The binder covered a mostly helical surface of a DUF3841 domain-containing protein from a Lentisphaerota bacterium. Tryptophans, tyrosines and methionines lay among charged side chains there, most of them acidic. The binder was a helical minibinder of 72 residues.

Target sequence: MKGQTEPTNSWDWMELLREHPEKASECPCWGEFSPVEWMMILEMHPQFADKCPWEEFDGYSWSTLLRSQPQFADKCNWDELDGAYWWWLLDKQPQFADRCAWEKLSGHDWALVLNFMPEAVKHCRWETLSAQDWSELLRMHPQFADKCQCWDEFTEYDWEWLKEFQEQLVDKYRRISDE

Starting binder: MRLRRRVRKAVKRYFKGFSREMIEEVVEIFTTAPSETEVYYRYRKLAEEKGTKREKRSLLYAYFRVSQEEKR

A model of the two together, with the target as the first chain:
């Protein structure tokens, strides 16, 4: 008998099953895996789905699993996804845009979504974006600059973040107020 | 080298309050992990080793931002 490392908890078993799915029959903790552990198992080994307690999945586990395993969409309770995890999912699986509850997205979520899905702009409520959200959006998508009404709320960090990629916007919109 | 510098800026913006050592460990994860799931996996192990709490959302925001800038 070997004195090798043996799994002693659900996390160890999840790690082992990712590399050695053939050891599934030896696993004593199929009922103990957390949603994150289930997500990490199913990402590599979707054949274990019949054991999964789908009702326990949170928005992070759903959005991350569906990025690589979209066939599990019929198990998903879409109403429980919050806006933060919609951008994460839509980055890889844009076909789910027709299910998206756009009204649940915060300004920060919009700053991320519009980076990879600018056509969603028709759903965007610009007033939800903070100055930080604007600096993040305009850094990659300066074409939206005319929509920004909060330049005077930009902090030094927001201006520096924007300047790295869009110096012309800083030159045009920044009003120096330190004298 | 330029990639690593840009990754560090993104990590600092979303992981405010982390020590410089912790920031560099997260940067190493972002620059060497082969997949999004591996980023999360390595970060979770790092956070447990350091006893640090961390919002999953901040990690995803930083990783996504870096990934989008690399596509530019």
């Amino acid at each position: 008998m070997k004195g090798q490392t043996e799994p002693t908890n659900s996390w160890d078993w999840m790690e082992l099953l990712r590399e050695h799915p053939e050891k599934a029959s030896e696993c004593p903790c199929w009922g103990e895996f957390s949603p994150v552990e289930w997500m990490m198992i199913l990402e590599m080994h979707p054949q274990f789905a019949d054991k999964c307690p789908w009702e326990e999945f949170d928005g992070y586990s759903w959005s991350t699993l569906l990025r690589s395993q979209p066939q599990f969409a019929d198990k998903c309770n879409w109403d429980e996804l919050d806006g933060a995890y919609w951008w994460w999912l839509l980055d890889k699986q844009p076909q789910f845009a027709d299910r998206c509850a756009w009204e649940k997205l915060s300004g920060h979520d919009w700053a991320l979504v519009l980076n990879f899905m600018p056509e969603a702009v028709k759903h965007c409520r610009w007033e939800t974006l903070s100055a930080q959200d604007w600096s993040e959006l305009l850094r990659m998508h300066p074409q939206f600059a005319d929509k920004c009404q909060c330049w005077d709320e930009f902090t030094e960090y927001d201006w520096e973040w924007l300047k790295e990629f869009q110096e012309q916007l800083v030159d045009k919109y920044r009003r120096i107020s330190d004298e | 080298m330029r990639l690593r510098r840009r990754v560090r800026k993104a990590v600092k913006r979303y992981f405010k309050g982390f020590s410089r050592e912790m920031i560099e460990e997260v940067v190493e994860i972002f620059t060497t992990a082969p997949s999004e799931t591996e980023v999360y996996y390595r970060y979770r192990k790092l956070a447990e080793e350091k006893g640090t709490k961390r919002e999953k959302r901040s990690l995803l925001y930083a990783y996504f931002r870096v990934s989008q800038e690399e596509k530019r």

Every structure and outcome here was computed, with predicted interfaces standing in for laboratory measurements. Each trial edited the running best and was compared with it.

## Trial 1: Y40W and Y41Q

Y40W enlarged an aromatic side chain on the binder's third helix, and Y41Q replaced its neighbor with a polar amide. The starting design had no reliable placement on the target, so neither tyrosine had known partners. The predictions classed the pair as affinity-reducing. The variant's placement was also uncertain, leaving no contacts to explain the result.

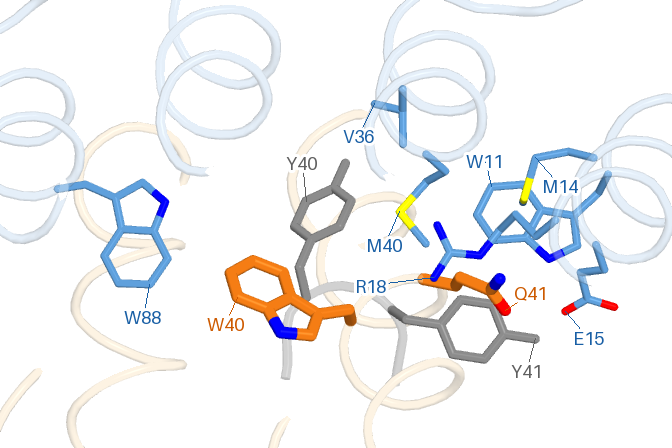
Binder edits Y40W and Y41Q near target W11, M14, E15, R18 and M40, with old side chains gray, new ones orange and target residues blue. Only one of the repeated predictions is pictured each time, with dashes for its possible hydrogen bonds; the text goes by what most predictions agree on, which may be fewer bonds.

## Trial 2: A10K and Y61R

A10K and Y61R put positive charges on the binder's first and fourth helices, in place of residues with no established contacts. What came of them was a decline in predicted binding. This variant also failed to settle on the target, so neither edit could be singled out.

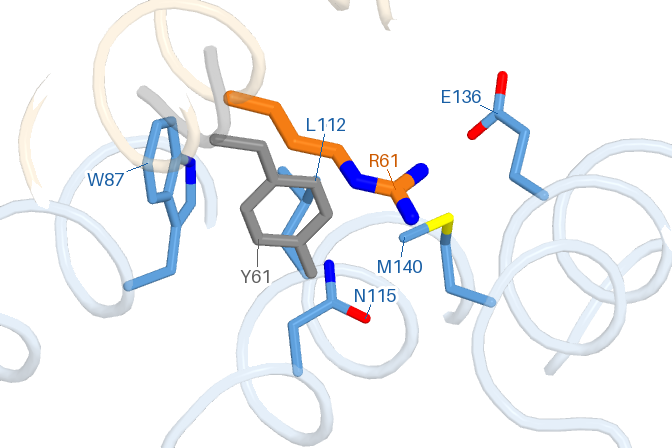
Binder edit Y61R near target W87, L112, N115 and E136, with the old binder laid onto the new pose.

## Trial 3: Y14L and E36M

Y14L removed an aromatic ring from the first helix, and E36M removed a negative charge from the third. What the old residues touched was unknown. Modelled affinity diminished relative to the running best, and the new residues had no dependable contacts to suggest why.

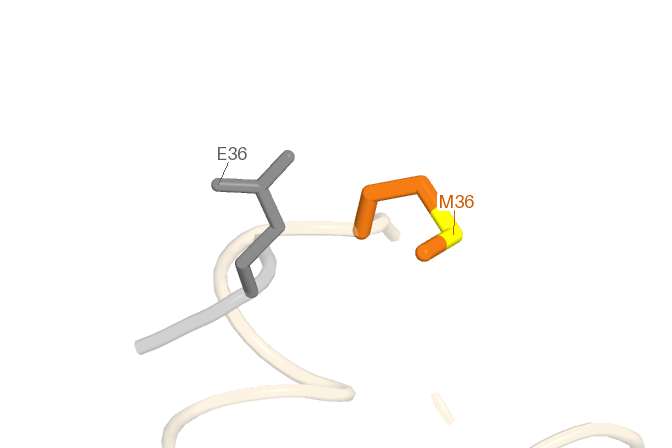
Binder edit E36M, with the old binder laid onto the new pose and no target residue near enough to draw.

## Trial 4: Y14D and E38P

Y14D placed an acid on the first helix and E38P a proline in the third, again at positions without known partners. Predicted affinity went down, and the binding mode remained unresolved. Proline can disturb a helix, but its effect could not be separated from that of the aspartate.

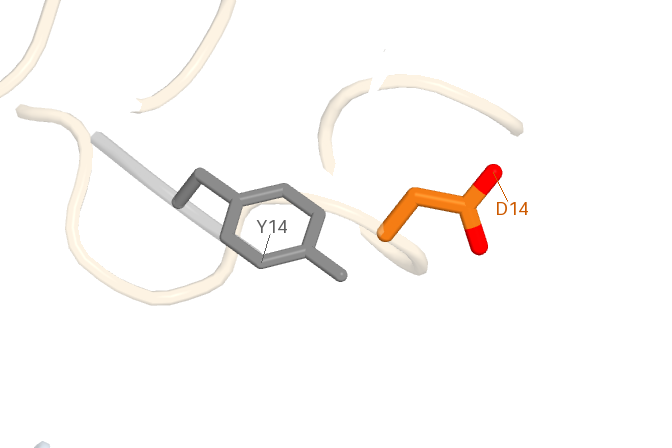
Binder edit Y14D, with the old binder overlaid on the new pose and no target residue within drawing range.

## Trial 5: K45V and F64I

K45V on the third helix and F64I on the fourth exchanged a lysine and a phenylalanine, neither with assignable contacts, for branched aliphatic residues. Introducing them lowered the binder's computed affinity. No trustworthy interface emerged to account for this, and the starting design remained the running best.

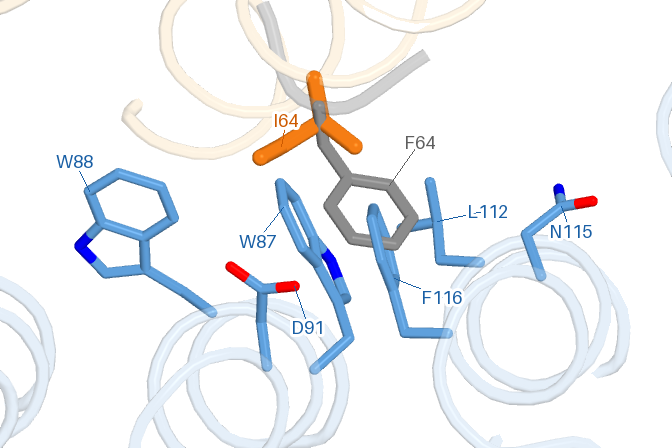
Binder edit F64I among target W87, W88, D91, L112, N115 and F116.

## Trial 6: F64Y

F64Y added a hydroxyl to a fourth-helix ring whose partners were still unknown. The edit was classed as affinity-enhancing in the prediction and was carried forward.

The binder now had a well-defined pose, with Y64 against target W87, D91, L112, N115 and F116. Tyrosine plausibly suited this mixed site because its ring could lie against nonpolar groups while its tip tolerated polar ones. Neither phenylalanine nor the earlier isoleucine offered that combination.

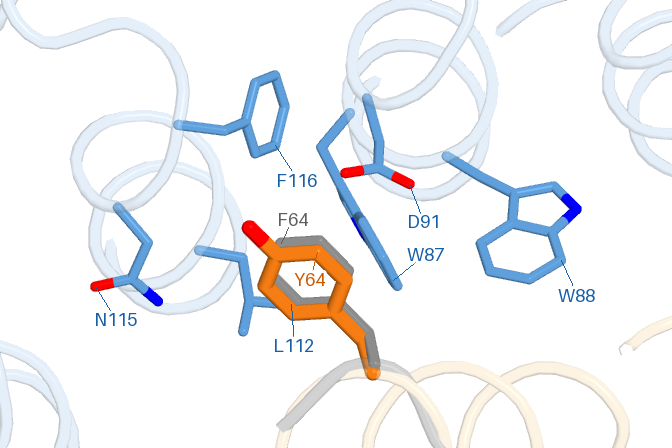
Binder edit F64Y with target W87, W88, D91, L112, N115 and F116.

## Trial 7: R13K and Y61F

R13K altered a first-helix arginine that formed salt bridges with target E136 and D158, hydrogen-bonded to S135, and lay against Q132 and W161. Y61F took the hydroxyl from a fourth-helix tyrosine that touched target W87, H108 and L112 and hydrogen-bonded to D109.

Together they brought a drop in expected binding, and the pose became uncertain again. Lysine offers fewer hydrogen-bonding groups than arginine, and phenylalanine cannot donate to D109. Either loss may have mattered, and both edits were discarded.

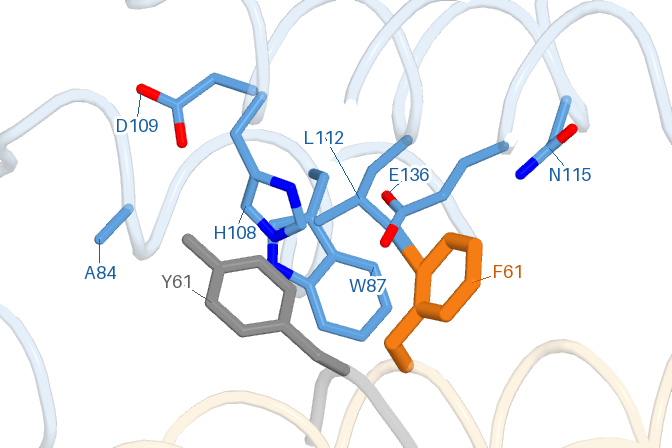
Binder edit Y61F near target A84, W87, H108, D109 and L112.

## Trial 8: Y14M and R57K

Y14M replaced a ring that rested on target H108 and hydrogen-bonded to E136. R57K changed a fourth-helix arginine that paired with target D82 and touched A84.

Predicted affinity fell below that of the running best, and the binder lost its defined placement. Lysine kept the positive charge, whereas methionine kept neither ring nor hydroxyl. That made Y14M the likelier cause, though it was not tested alone.

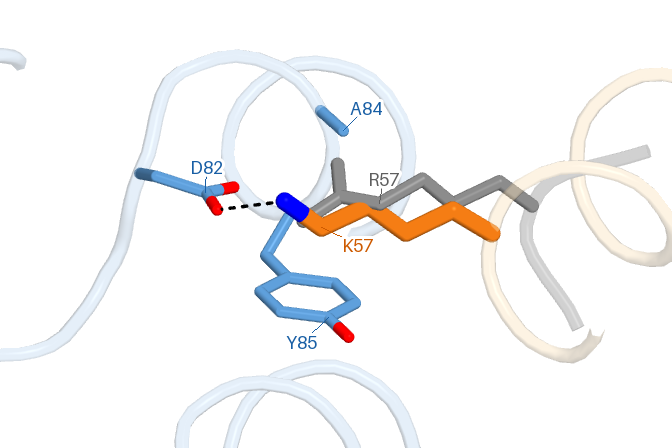
Binder edit R57K beside target D82, A84 and Y85.

## Trial 9: K9A and E38R

K9A shortened a first-helix lysine that lay on target W161 and formed a salt bridge with E164. E38R reversed the charge of a residue with no persistent target contact.

Computed affinity dropped sharply, and no reliable pose survived. Alanine could supply neither the long chain nor the charge of lysine, a plausible cost, but the charge reversal may also have contributed.

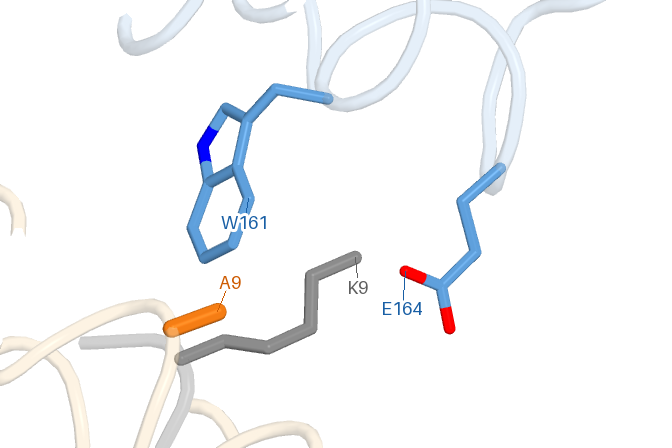
Binder edit K9A beside target W161 and E164.

## Trial 10: Y41F and L60I

Y41F removed the hydroxyl from a tyrosine that touched target W11, E15 and M40 and hydrogen-bonded to E15. L60I reshaped a fourth-helix leucine nestled among target Y60, Y85, W87 and W88. Introducing both raised predicted affinity, and both were kept.

Binder F41 gave up E15 and lay against target W11, M14, R18 and M40, while I60 retained the same aromatic neighbors. A wholly nonpolar ring may have fitted better beside the methionines, though the credit could not be divided. Elsewhere, binder Y14 and Y64 gained hydrogen bonds to target H108 and N115, respectively, while binder R13 lost S135, D158 and W161.

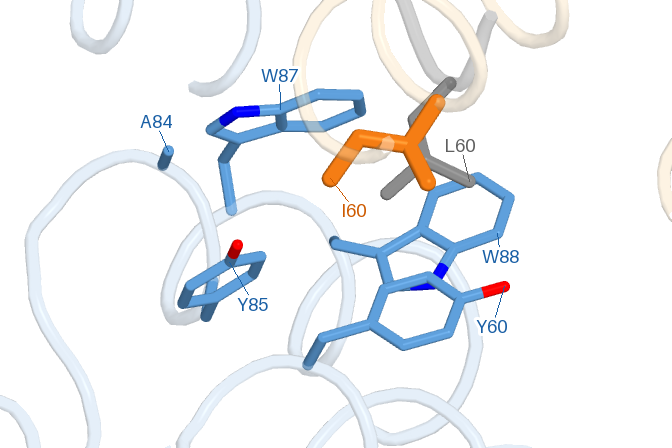
Binder edit L60I among target Y60, A84, Y85, W87 and W88.

## Trial 11: K56N and R65D

K56N neutralized a fourth-helix lysine that paired with target D58 and leaned on Y60. R65D reversed the charge of an arginine on the same helix that paired with target E136 and touched W161.

The prediction classed this pair as affinity-reducing. Binder N56 still touched target Y60 but lost the salt bridge, and D65 made no lasting contact. Removing positive charges opposite acidic residues probably explained the decline.

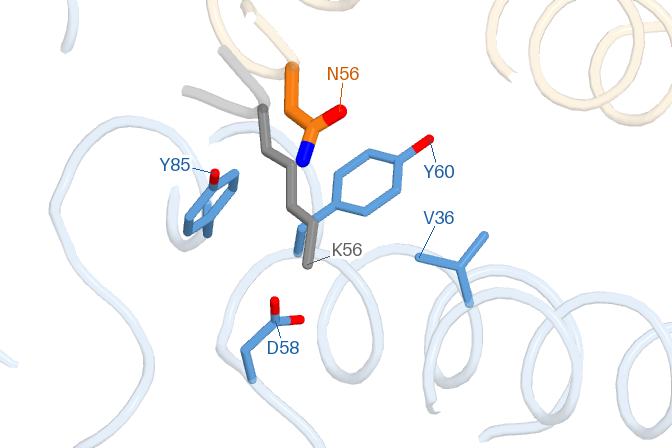
Binder edit K56N near target V36, D58, Y60 and Y85.

## Trial 12: Y14I and E69I

Y14I replaced the tyrosine that now both touched and hydrogen-bonded to target H108. E69I replaced a fourth-helix glutamate that formed a salt bridge with target R139 and lay against W161.

The result was a steep decline in modelled binding, with no dependable pose. Isoleucine could reproduce neither polar interaction, which suggested that hydrophobic bulk was a poor substitute at one or both sites.

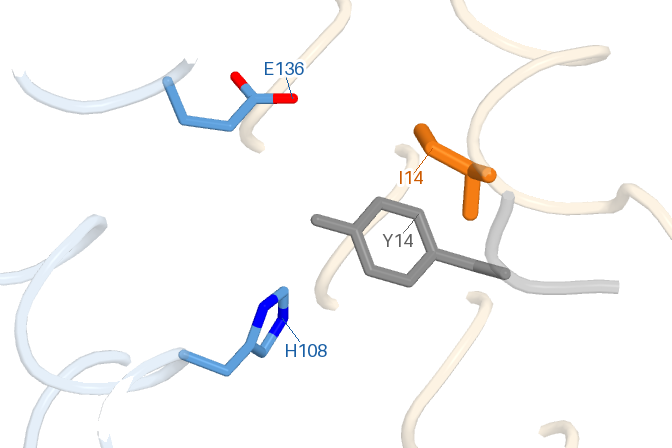
Binder edit Y14I near target H108 and E136.

## Trial 13: A10V and G17D

A10V enlarged a first-helix alanine, and G17D put an acid in the following loop. Neither old residue touched the target consistently. Predicted affinity improved over the running best, and both edits were carried forward.

Binder V10 reached target W161, while D17 still had no regular partner. The added nonpolar contact was the more direct explanation, although an indirect effect of the loop edit remained possible. Binder R72 also came to rest on target M140.

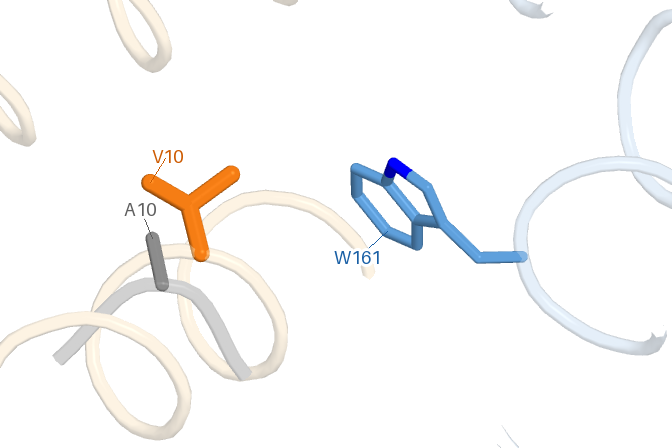
Binder edit A10V beside target W161.

## Trial 14: R65T

R65T put a short, neutral side chain in place of the arginine that lay along target E136 and formed a salt bridge with it. Expected affinity went down by a large margin, and the edit was dropped.

Binder T65 only grazed target L112 and W161, and other contacts slipped, including the hydrogen bond from binder Y14 to target H108. As with the earlier aspartate, the position apparently needed length and positive charge to engage E136. This time the edit stood alone, making the evidence firmer.

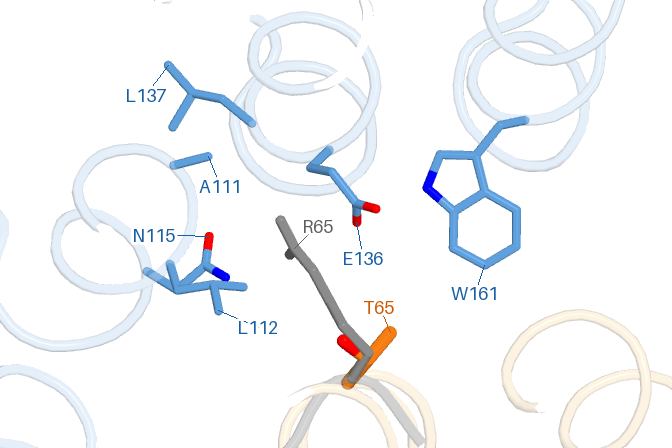
Binder edit R65T near target L112, N115, E136 and W161.

## Trial 15: R57K and Q68L

R57K again changed the arginine that paired with target D82 and touched A84. Q68L replaced a fourth-helix glutamine that hydrogen-bonded to target N115. Introducing the pair raised the binder's predicted affinity, and both edits were kept.

Binder K57 preserved the salt bridge and touched target A84 and Y85. Binder L68 lay against target N115 and M140, so nonpolar packing may have outweighed the lost hydrogen bond. Binder R5 also took over from K9 in pairing with target E164. Neither edit was isolated, but lysine's acceptance here further implicated Y14M in trial 8.

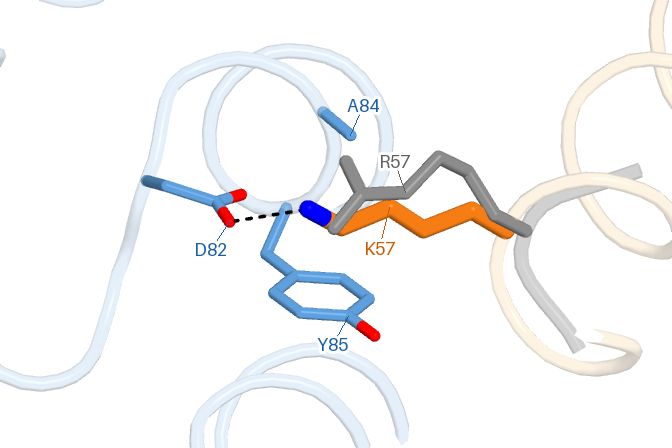
Binder edit R57K with target D82, A84 and Y85.

## What the predictions favored

The design from trial 15 was the best overall, with a confidently modelled interface and far better predicted binding than the start. It carried A10V, G17D, Y41F, R57K, L60I, F64Y and Q68L.

Final binder: MRLRRRVRKVVKRYFKDFSREMIEEVVEIFTTAPSETEVYFRYRKLAEEKGTKREKKSLIYAYYRVSLEEKR

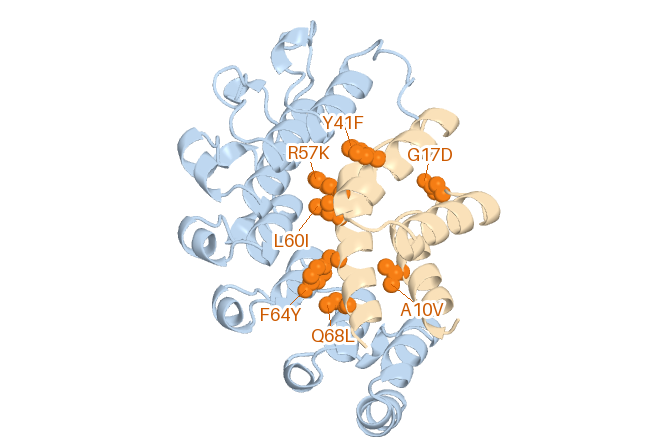
The final complex, with the target pale blue, the binder pale orange and side chains that differ from the start as orange spheres.

The predictions favored a fourth helix that matched both the rings and the charges of the target. The clearest preferences, each shown by a lone edit, were tyrosine at binder position 64, between target W87 and N115, and arginine at 65, opposite target E136.

Evidence from paired edits favored nonpolar binder residues at several sites: isoleucine at 60 in the target's aromatic cluster, phenylalanine at 41 by target W11 and M40, valine at 10 on target W161, and leucine at 68 by target M140. It also supported keeping tyrosines at binder positions 14 and 61 to hydrogen-bond with target H108 and D109, and a long side chain at 9 against target W161.

The favored charges were complementary, with binder R13, K56, K57 and E69 facing target E136, D58, D82 and R139, respectively. The changes to avoid, by these predictions, were shortening or reversing binder R65, neutralizing those other charges, and stripping the ring or hydroxyl from binder Y14, Y61 or Y64.